The target was subunit A of a bacterial DNA topoisomerase 6, possibly a single domain of it. The site comprised the exposed edge of a β-sheet, the helices on either side and nearby loops. The binder was a 73-residue minibinder with four strands and two helices. The structures were computed rather than measured, and the effects on binding, however reasonable they seem, are only predictions.

Target sequence: MGGVPTRATRRFIRLLSDKQNLPVYCFVDCDPYGFTNIYRTLKVGSGNAAHINRFLCVPRTRFLGVTPQDITDFGLQDATHPLSATDIKRAQDALRNDPFIMANPQWIAAIKQLLQMGVRAEQQALAKWGLNYVIDDYLPKKLANTNGFLP

Starting binder: MSAIVWEDPDGRPYAARRDRDGRIRIRRLTPEDSADPALAAARRIREILRRYLGRPEPRAIFIPNFDRLLRAQ

Modelled complex:
């Protein structure tokens, strides 16, 4: 699976974001791993080392996609997979025990929506109509309306 | 392989990728990059960042699993 940002990657993105005054939009799979292990680590750092990691997070990060709502809005239902037992446990643990998730009603709602749908979607599900769909249709539509991004 | 795509304050397009050896390699994007599918995709993503709603703002897109996205095609 992979994709969890390393300390070096987080430091680079933080420096880029700070020095060039850039918001950072994160594009990952729509699944509990993408939400908690990839995005959360980028946004606020790894859990047990939060005090050490505060300079290794990127606070100006927002979650562009893939969101649970994207599954509906972009018709991805045919390209999803059922949540595994590990996925479900990870999502439930985030709702119960993750301070970042628990402090963000939009994240709580998104994870509950994913659990209710019972599926996950990889970002390449959008590429079932080709990589051109991701680049020419999905990304422009998401970037045109950032209100749908998760904090 | 992860990638991040952005533009500098002067509007010059860049991408950075973390490859398998863990190094972060920064590249200014050019039209000639079409021969490398990863750079060509990054350039197109950057052009979308620039175009959009008549008032584009600089911003960065980070794609942690960029290689998997490229392979889907």
């Amino acid at each position: 699976m992979g994709g969890v940002p390393t300390r070096a990657t987080r430091r680079f993105i933080r420096l880029l974001s700070d020095k060039q005054n850039l918001p950072v939009y994160c594009f990952v799979d729509c699944d509990p791993y993408g939400f908690t292990n990839i995005y959360r680590t980028l946004k606020v750092g790894s859990g047990n080392a939060a005090h050490i990691n505060r300079f290794l997070c990127v606070p100006r990060t927002r979650f562009l996609g893939v969101t649970p709502q994207d599954i509906t809005d972009f018709g991805l239902q045919d390209a999803t997979h059922p949540l595994s037992a590990t996925d479900i446990k990870r999502a439930q643990d985030a709702l119960r025990n993750d301070p970042f998730i628990m402090a963000n009603p939009q994240w709580i709602a998104a994870i509950k929506q994913l659990l209710q749908m019972g599926v996950r979607a990889e970002q390449q599900a959008l590429a079932k109509w080709g990589l051109n769909y991701v680049i020419d249709d999905y990304l422009p539509k998401k970037l045109a309306n950032t209100n749908g991004f998760l904090p | 392989m992860s990638a991040i795509v952005w533009e500098d304050p002067d509007g010059r397009p860049y991408a950075a990728r973390r490859d398998r050896d863990g190094r972060i390699r920064i590249r200014r994007l050019t039209p000639e990059d079409s021969a490398d599918p990863a750079l060509a995709a990054a350039r197109r993503i950057r052009e979308i960042l620039r175009r959009y709603l008549g008032r584009p703002e600089p911003r960065a897109i980070f794609i942690p699993n960029f290689d998997r996205l490229l392979r889907a095609q």

In the starting model, binder strand 4 formed backbone hydrogen bonds with target Pro23, Tyr25 and Phe27. The other strands faced the target helix carrying Phe12, while the binder's helices lay along the target stretch from Gln123 to Leu143. Each candidate was made from, and compared with, the current lead, initially this starting binder.

## Candidate 1

Leu49→Met and Tyr52→Glu, both in binder helix 1, were together predicted to strengthen binding. Leu49 had rested against target Leu143, which methionine only grazed. Tyr52 had lacked a steady partner, whereas glutamate lay against target Pro140, presumably using the nonpolar stem of its side chain. That contact may have outweighed the loss. Both substitutions entered the current lead.

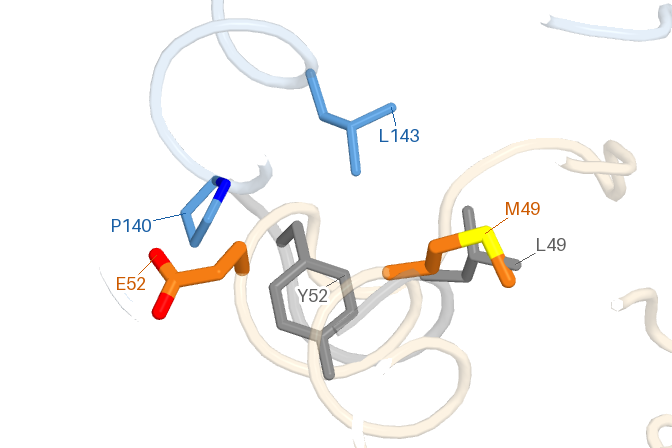
Tyr52→Glu and Leu49→Met near target Pro140 and Leu143, with old side chains gray, new ones orange and target residues blue. In every panel, a dashed line is a polar contact in that particular model; the discussion ignores those that don't recur across predictions.

## Candidate 2

Ile4→Thr in strand 1, Phe62→Glu in strand 4 and Asn65→Pro in the following loop were predicted to weaken binding greatly. No reliable complex emerged. Ile4 had touched target Ile13, and Phe62 had sat among target Pro5, Thr9, Ile13 and Leu42, while Asn65 made only glancing contacts. A charge in that largely nonpolar pocket was a plausible liability. The set was discarded.

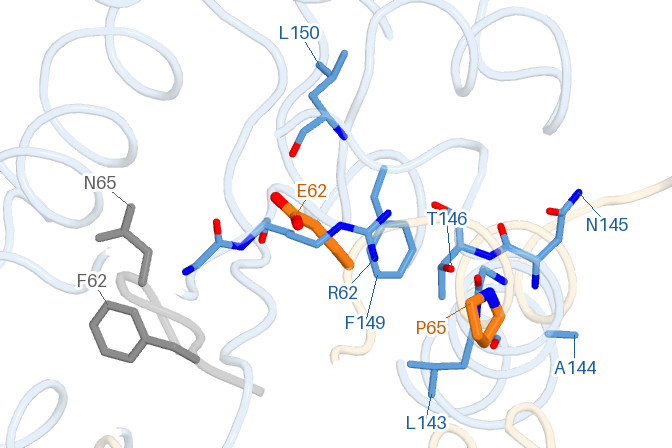
Phe62→Glu and Asn65→Pro overlaid on the earlier pose, with target Thr61, Arg62, Leu143 and Phe149 among the residues drawn.

## Candidate 3

Pairing Trp6→Tyr in strand 1 with Phe62→Glu was predicted to diminish binding severely. The binder's placement became uncertain. Trp6 had covered target Phe12, Leu16 and Leu22, so this candidate shrank one aromatic side chain and replaced another with an acid. Either could have disturbed the nonpolar packing, and neither was kept.

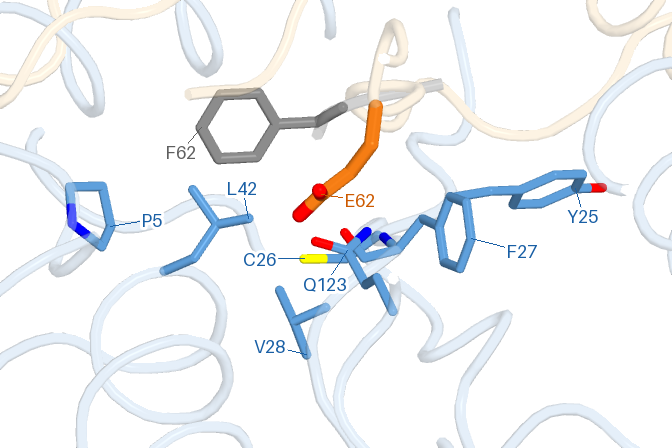
Phe62→Glu overlaid on the earlier pose, near target Pro5, Tyr25, Phe27 and Leu42.

## Candidate 4

Asn65→Gly, in the loop before helix 2, and Gln73→His, at the binder's C-terminus, were predicted to weaken binding sharply. No dependable pose was found. Asn65 had only brushed target Gly2, Gly3, Ile38 and Gln123, and Gln73 had no stable partner in the current lead, so contacts did not explain the result. Glycine may have loosened the loop. The current lead stood.

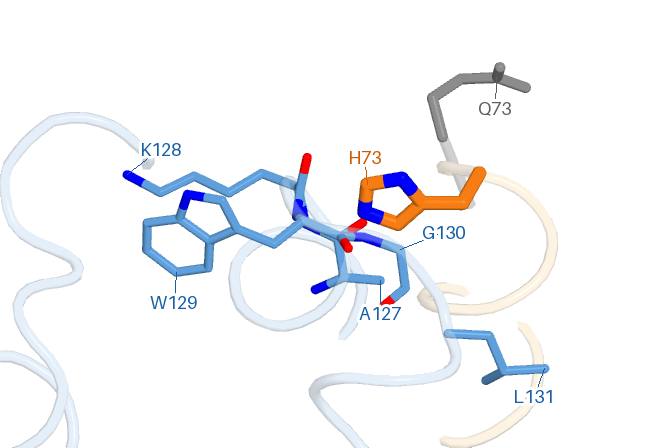
Gln73→His overlaid on the earlier pose, beside target Ala127, Gly130 and Leu131.

## Candidate 5

With Pro9→Tyr in a loop, Leu53→Gln in helix 1 and Ile63→Gln in strand 4, binding was predicted to weaken greatly. The complex could not be modelled with confidence. The original residues had met target Gln20, Leu143 and Phe27, respectively. Polar glutamines were probably poor partners for the latter two hydrophobic side chains. All were rejected.

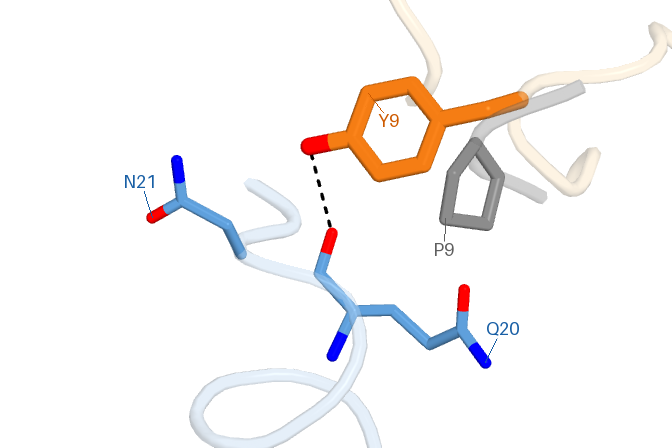
Pro9→Tyr beside target Gln20 and Asn21.

## Candidate 6

Asn65→Ser in the loop and Arg68→Leu in helix 2 were predicted to diminish binding. Arg68 had formed salt bridges with target Asp29 and Glu122 and a hydrogen bond with target Gln124. Leucine could do neither and merely skimmed Gln124, while serine, like asparagine, made only faint contact. Losing the positive charge beside an acidic patch seemed the likelier cause. The pair was dropped.

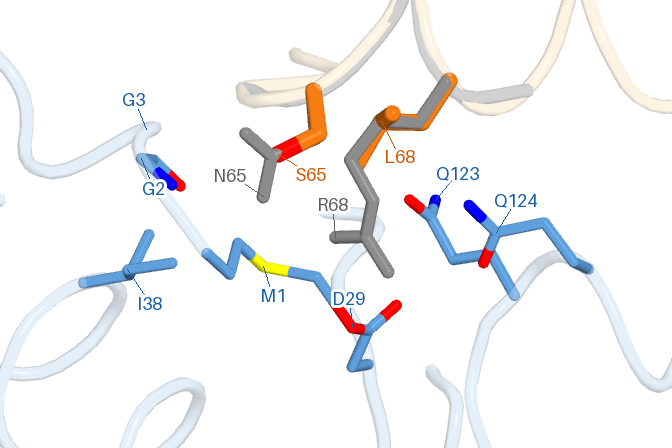
Arg68→Leu and Asn65→Ser near target Gly3, Asp29, Gln123 and Gln124.

## Candidate 7

Trp6→Tyr in strand 1, with Arg59→His and Asn65→Pro in the loops flanking strand 4, was predicted to weaken binding substantially. Tyrosine retained target Phe12 and Leu16 but lost Leu22, and histidine gave up arginine's packing against target Pro23 and Tyr25. Pro65 reached target Gln123, but neighbouring binder Pro64 lost target Cys26 and Ile38, suggesting a reshaped loop. The current lead was retained.

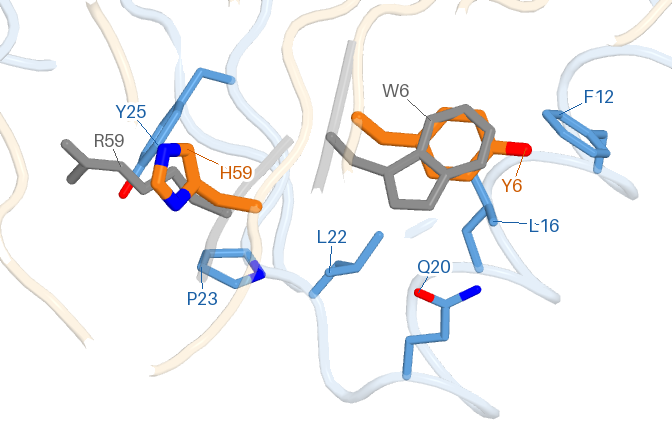
Trp6→Tyr and Arg59→His near target Phe12, Leu16, Leu22, Pro23 and Tyr25.

## Candidate 8

Ile61→Thr in strand 4 and Leu69→Met in helix 2 were predicted to diminish binding greatly. The model gave no trustworthy arrangement. Ile61 had leaned on target Leu143, and Leu69 had nestled among target Gln123, Leu131 and Val134. Threonine is more polar and methionine more flexible than the residue each replaced, so either might have fitted less snugly. Neither advanced.

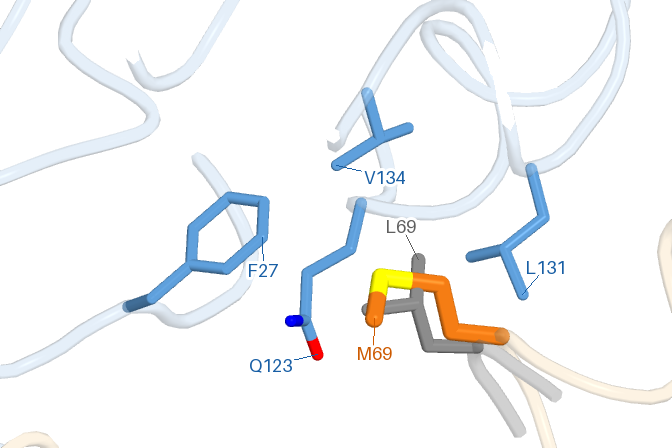
Leu69→Met near target Phe27, Gln123, Leu131 and Val134.

## Candidate 9

Combining Arg18→Asn in strand 2 with the terminal Gln73→Trp was predicted to weaken binding. Tryptophan found new contacts with target Ala127, Leu131 and Val134, but binder Leu69 lost Val134, and binder Arg68 lost its salt bridge to target Glu122. The short asparagine also gave up arginine's hydrogen bond to target Thr6. The added surface apparently did not repay these losses, and the candidate was set aside.

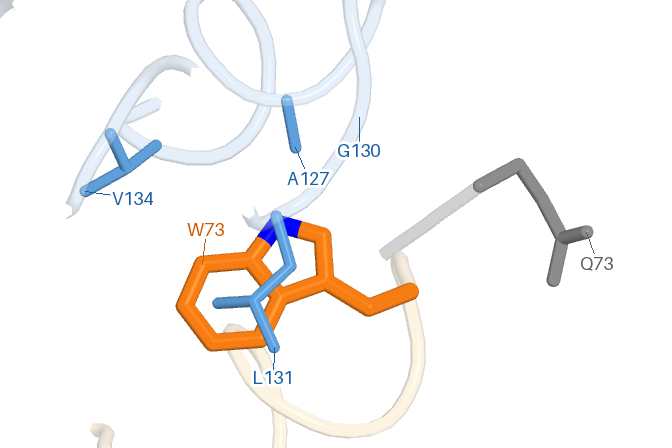
Gln73→Trp near target Ala127, Leu131 and Val134, with the old binder overlaid on the new pose.

## Candidate 10

Arg18→Val, Ile26→Leu and Ile63→Leu, in strands 2, 3 and 4, were predicted to diminish binding. Valine could not hydrogen-bond to target Thr6 through its side chain, and Leu26 lost isoleucine's contact with target Phe12, although Leu63 still met target Phe27. Even exchanging isomers can move a side chain off its partner. The current lead was unchanged.

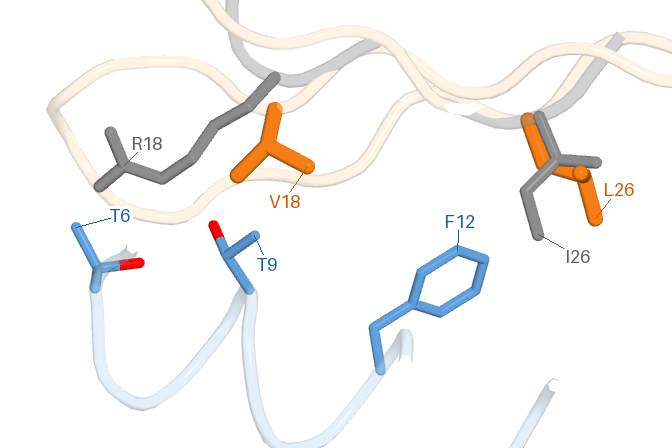
Arg18→Val and Ile26→Leu near target Thr6, Thr9 and Phe12.

## Candidate 11

Under Ile45→Ala and Glu52→Lys, both in helix 1, binding was predicted to weaken drastically. No convincing pose remained. Ile45 had covered target Ile135 and Leu139, a hydrophobic surface that alanine was probably too small to fill. The charge reversal beside target Pro140 may also have mattered. Both were abandoned.

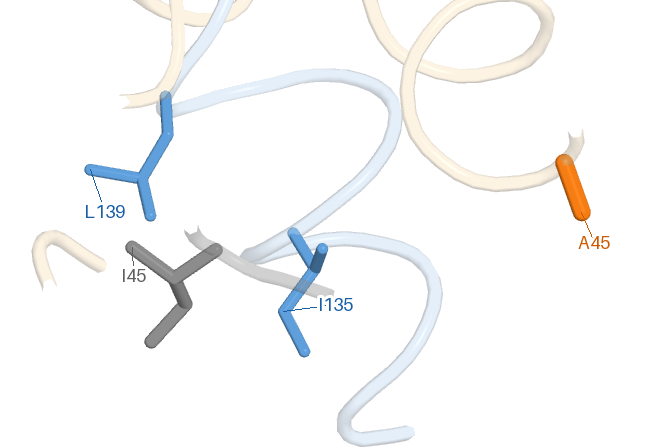
Ile45→Ala overlaid on the earlier pose, near target Ile135 and Leu139.

## Candidate 12

Pro58→Arg and Arg59→His, in the loop before strand 4, were predicted to boost binding. Arg58 preserved proline's contact with target Leu22 and added hydrogen bonds to the backbone and side chain of target Gln20. His59 lay against target Tyr25 and Leu143, where arginine had met Pro23 and Tyr25. Histidine had made only slight contact in candidate 7, so its fit apparently depended on the surrounding residues. This candidate became the current lead.

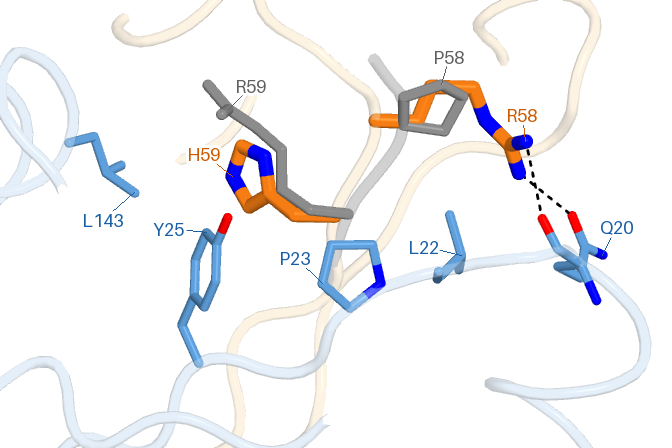
Arg59→His and Pro58→Arg near target Gln20, Leu22, Tyr25 and Leu143.

## Candidate 13

Glu7→Asn, Ile24→Thr and Phe62→Val, in strands 1, 3 and 4, were predicted to weaken binding greatly. Valine preserved the backbone pairing and touched target Ile13 and Val24, but no longer reached Pro5, Thr9 or Leu42. Thr24 lost isoleucine's contacts with target Ala8 and Phe12, while position 7 stayed peripheral. Hydrophobic character alone seemed insufficient at position 62 without the size of a ring. None was adopted.

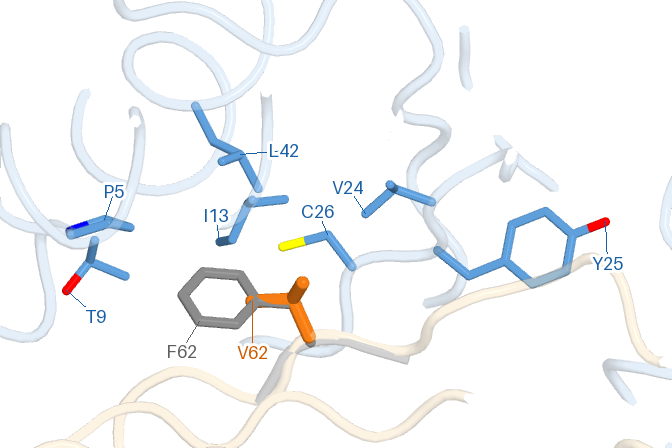
Phe62→Val near target Pro5, Thr9, Ile13, Val24 and Leu42.

## Candidate 14

Phe62→Glu in strand 4 and Ala72→Leu in helix 2 were predicted to diminish binding steeply. Leucine added target Ala127 to alanine's contact with Gln124. Glutamate maintained the backbone hydrogen bonds but, of the target pocket, retained only Ile13. Every candidate carrying Glu62 had fared much worse, pointing to this substitution, although it was never tested alone. The current lead remained.

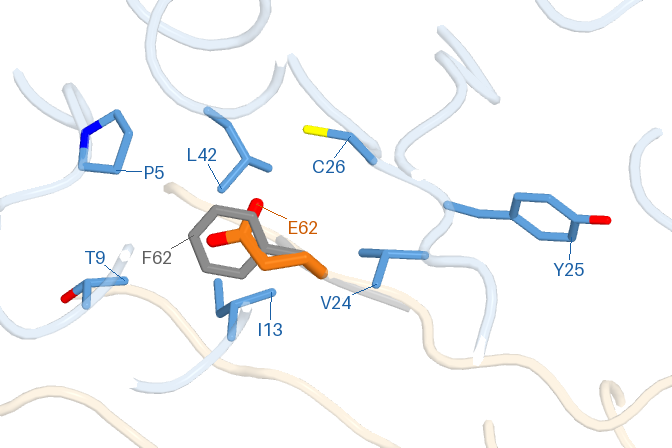
Phe62→Glu near target Pro5, Thr9, Ile13, Tyr25 and Leu42.

## Candidate 15

Arg44→Gln and Leu53→Ile in helix 1, plus Arg58→Trp in the loop, were predicted to weaken binding considerably. Glutamine still touched target Ile135 but forfeited the salt bridge to Asp136. Tryptophan lost the hydrogen bonds to target Gln20, and Ile53 kept target Leu143 but not Ala144. The arginines' polar interactions were probably important, and the set was declined.

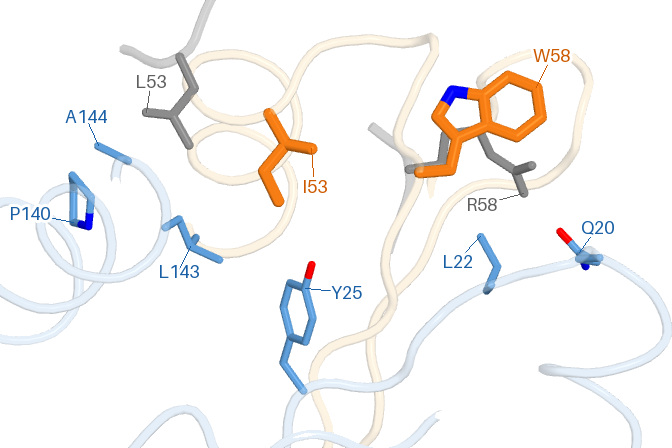
Arg58→Trp and Leu53→Ile near target Gln20, Leu22, Leu143 and Ala144.

## Candidate 16

Together, Arg18→Lys in strand 2 and Ile45→Ser in helix 1 were predicted to diminish binding greatly. Lysine preserved the hydrogen bond to target Thr6, though not the packing against it. Serine still touched target Ile135 but lost Leu139. As in candidate 11, a small residue at position 45 likely left nonpolar surface poorly covered. Neither was carried forward.

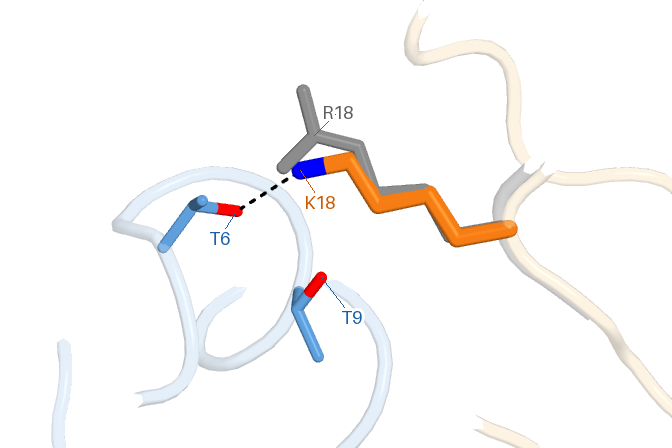
Arg18→Lys beside target Thr6 and Thr9.

## Candidate 17

Asp8→Leu in strand 1, Arg18→Asp in strand 2 and Leu70→Phe in helix 2 were predicted to weaken binding. Aspartate hydrogen-bonded to target Thr9 instead of Thr6, and position 8 still only brushed target Gln20. Phe70 settled against target Leu131, but binder Leu69 lost Leu131 and Val134. As with Trp73, a bulky addition seemed to displace existing packing. The current lead held.

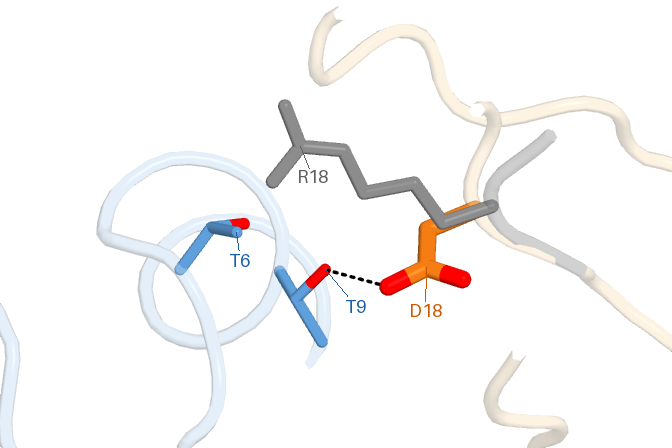
Arg18→Asp beside target Thr6 and Thr9.

## Candidate 18

Ala41→Leu in helix 1, Glu57→Thr in a loop and Ala72→Leu in helix 2 were predicted to strengthen binding. Leu41 rested on target Leu131 and Ile135, which alanine had scarcely reached, and Leu72 met target Ala127 and Leu131 instead of Gln124. Position 57 had no lasting contact before or after. Better coverage around Leu131 plausibly outweighed some lost packing along helix 1. All were kept, and the presence of Leu72 here further implicated Glu62 in candidate 14.

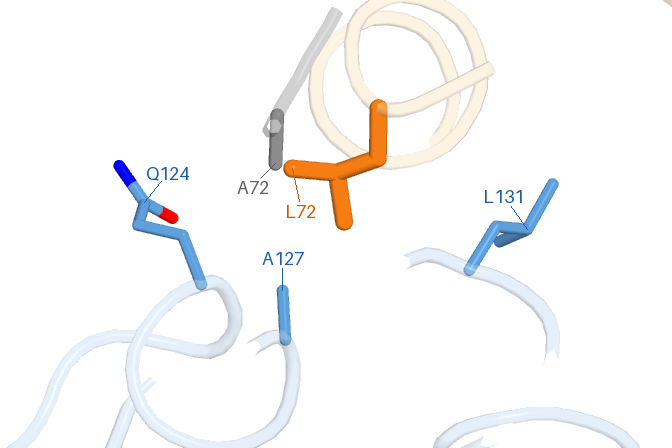
Ala72→Leu near target Gln124, Ala127 and Leu131.

## The resulting design

Candidate 18 was the best overall, carrying Ala41→Leu, Leu49→Met, Tyr52→Glu, Glu57→Thr, Pro58→Arg, Arg59→His and Ala72→Leu. Its interface was modelled with confidence, and it was predicted to bind far more strongly than the starting binder.

Final binder: MSAIVWEDPDGRPYAARRDRDGRIRIRRLTPEDSADPALALARRIREIMRRELGRPTRHAIFIPNFDRLLRLQ

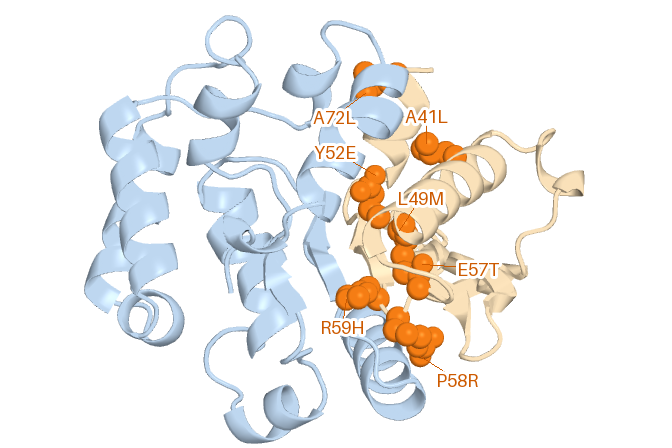
The whole final complex, with the target pale blue, the binder pale orange and side chains differing from the start as orange spheres.

## What the predictions favored

Because substitutions always came in groups, the preferences at single positions remained inferences. The predictions favored a binder strand paired with the target's sheet edge at Tyr25 and Phe27, with a large nonpolar ring, Phe62, in the adjacent pocket. Binder Trp6, Ile24 and Ile26 covered target Phe12. Sizeable aliphatic side chains at binder positions 41, 45, 53, 61, 63 and 72 suited the surface formed by target Phe27, Leu131, Ile135 and Leu143.

Around this core, the predictions favored binder arginines at 18, 44, 58 and 68, facing target Thr6, Asp136, Gln20 and Asp29, respectively. Binder Glu52 beside target Pro140 and His59 against target Tyr25 completed the rim.

The changes to avoid were a charge or a smaller side chain at binder position 62, small or polar replacements for the hydrophobic contacts, and removal of those arginines. Replacing binder Asn65 always accompanied weaker predicted binding despite its sparse contacts, as did adding bulky aromatics near the binder's C-terminus.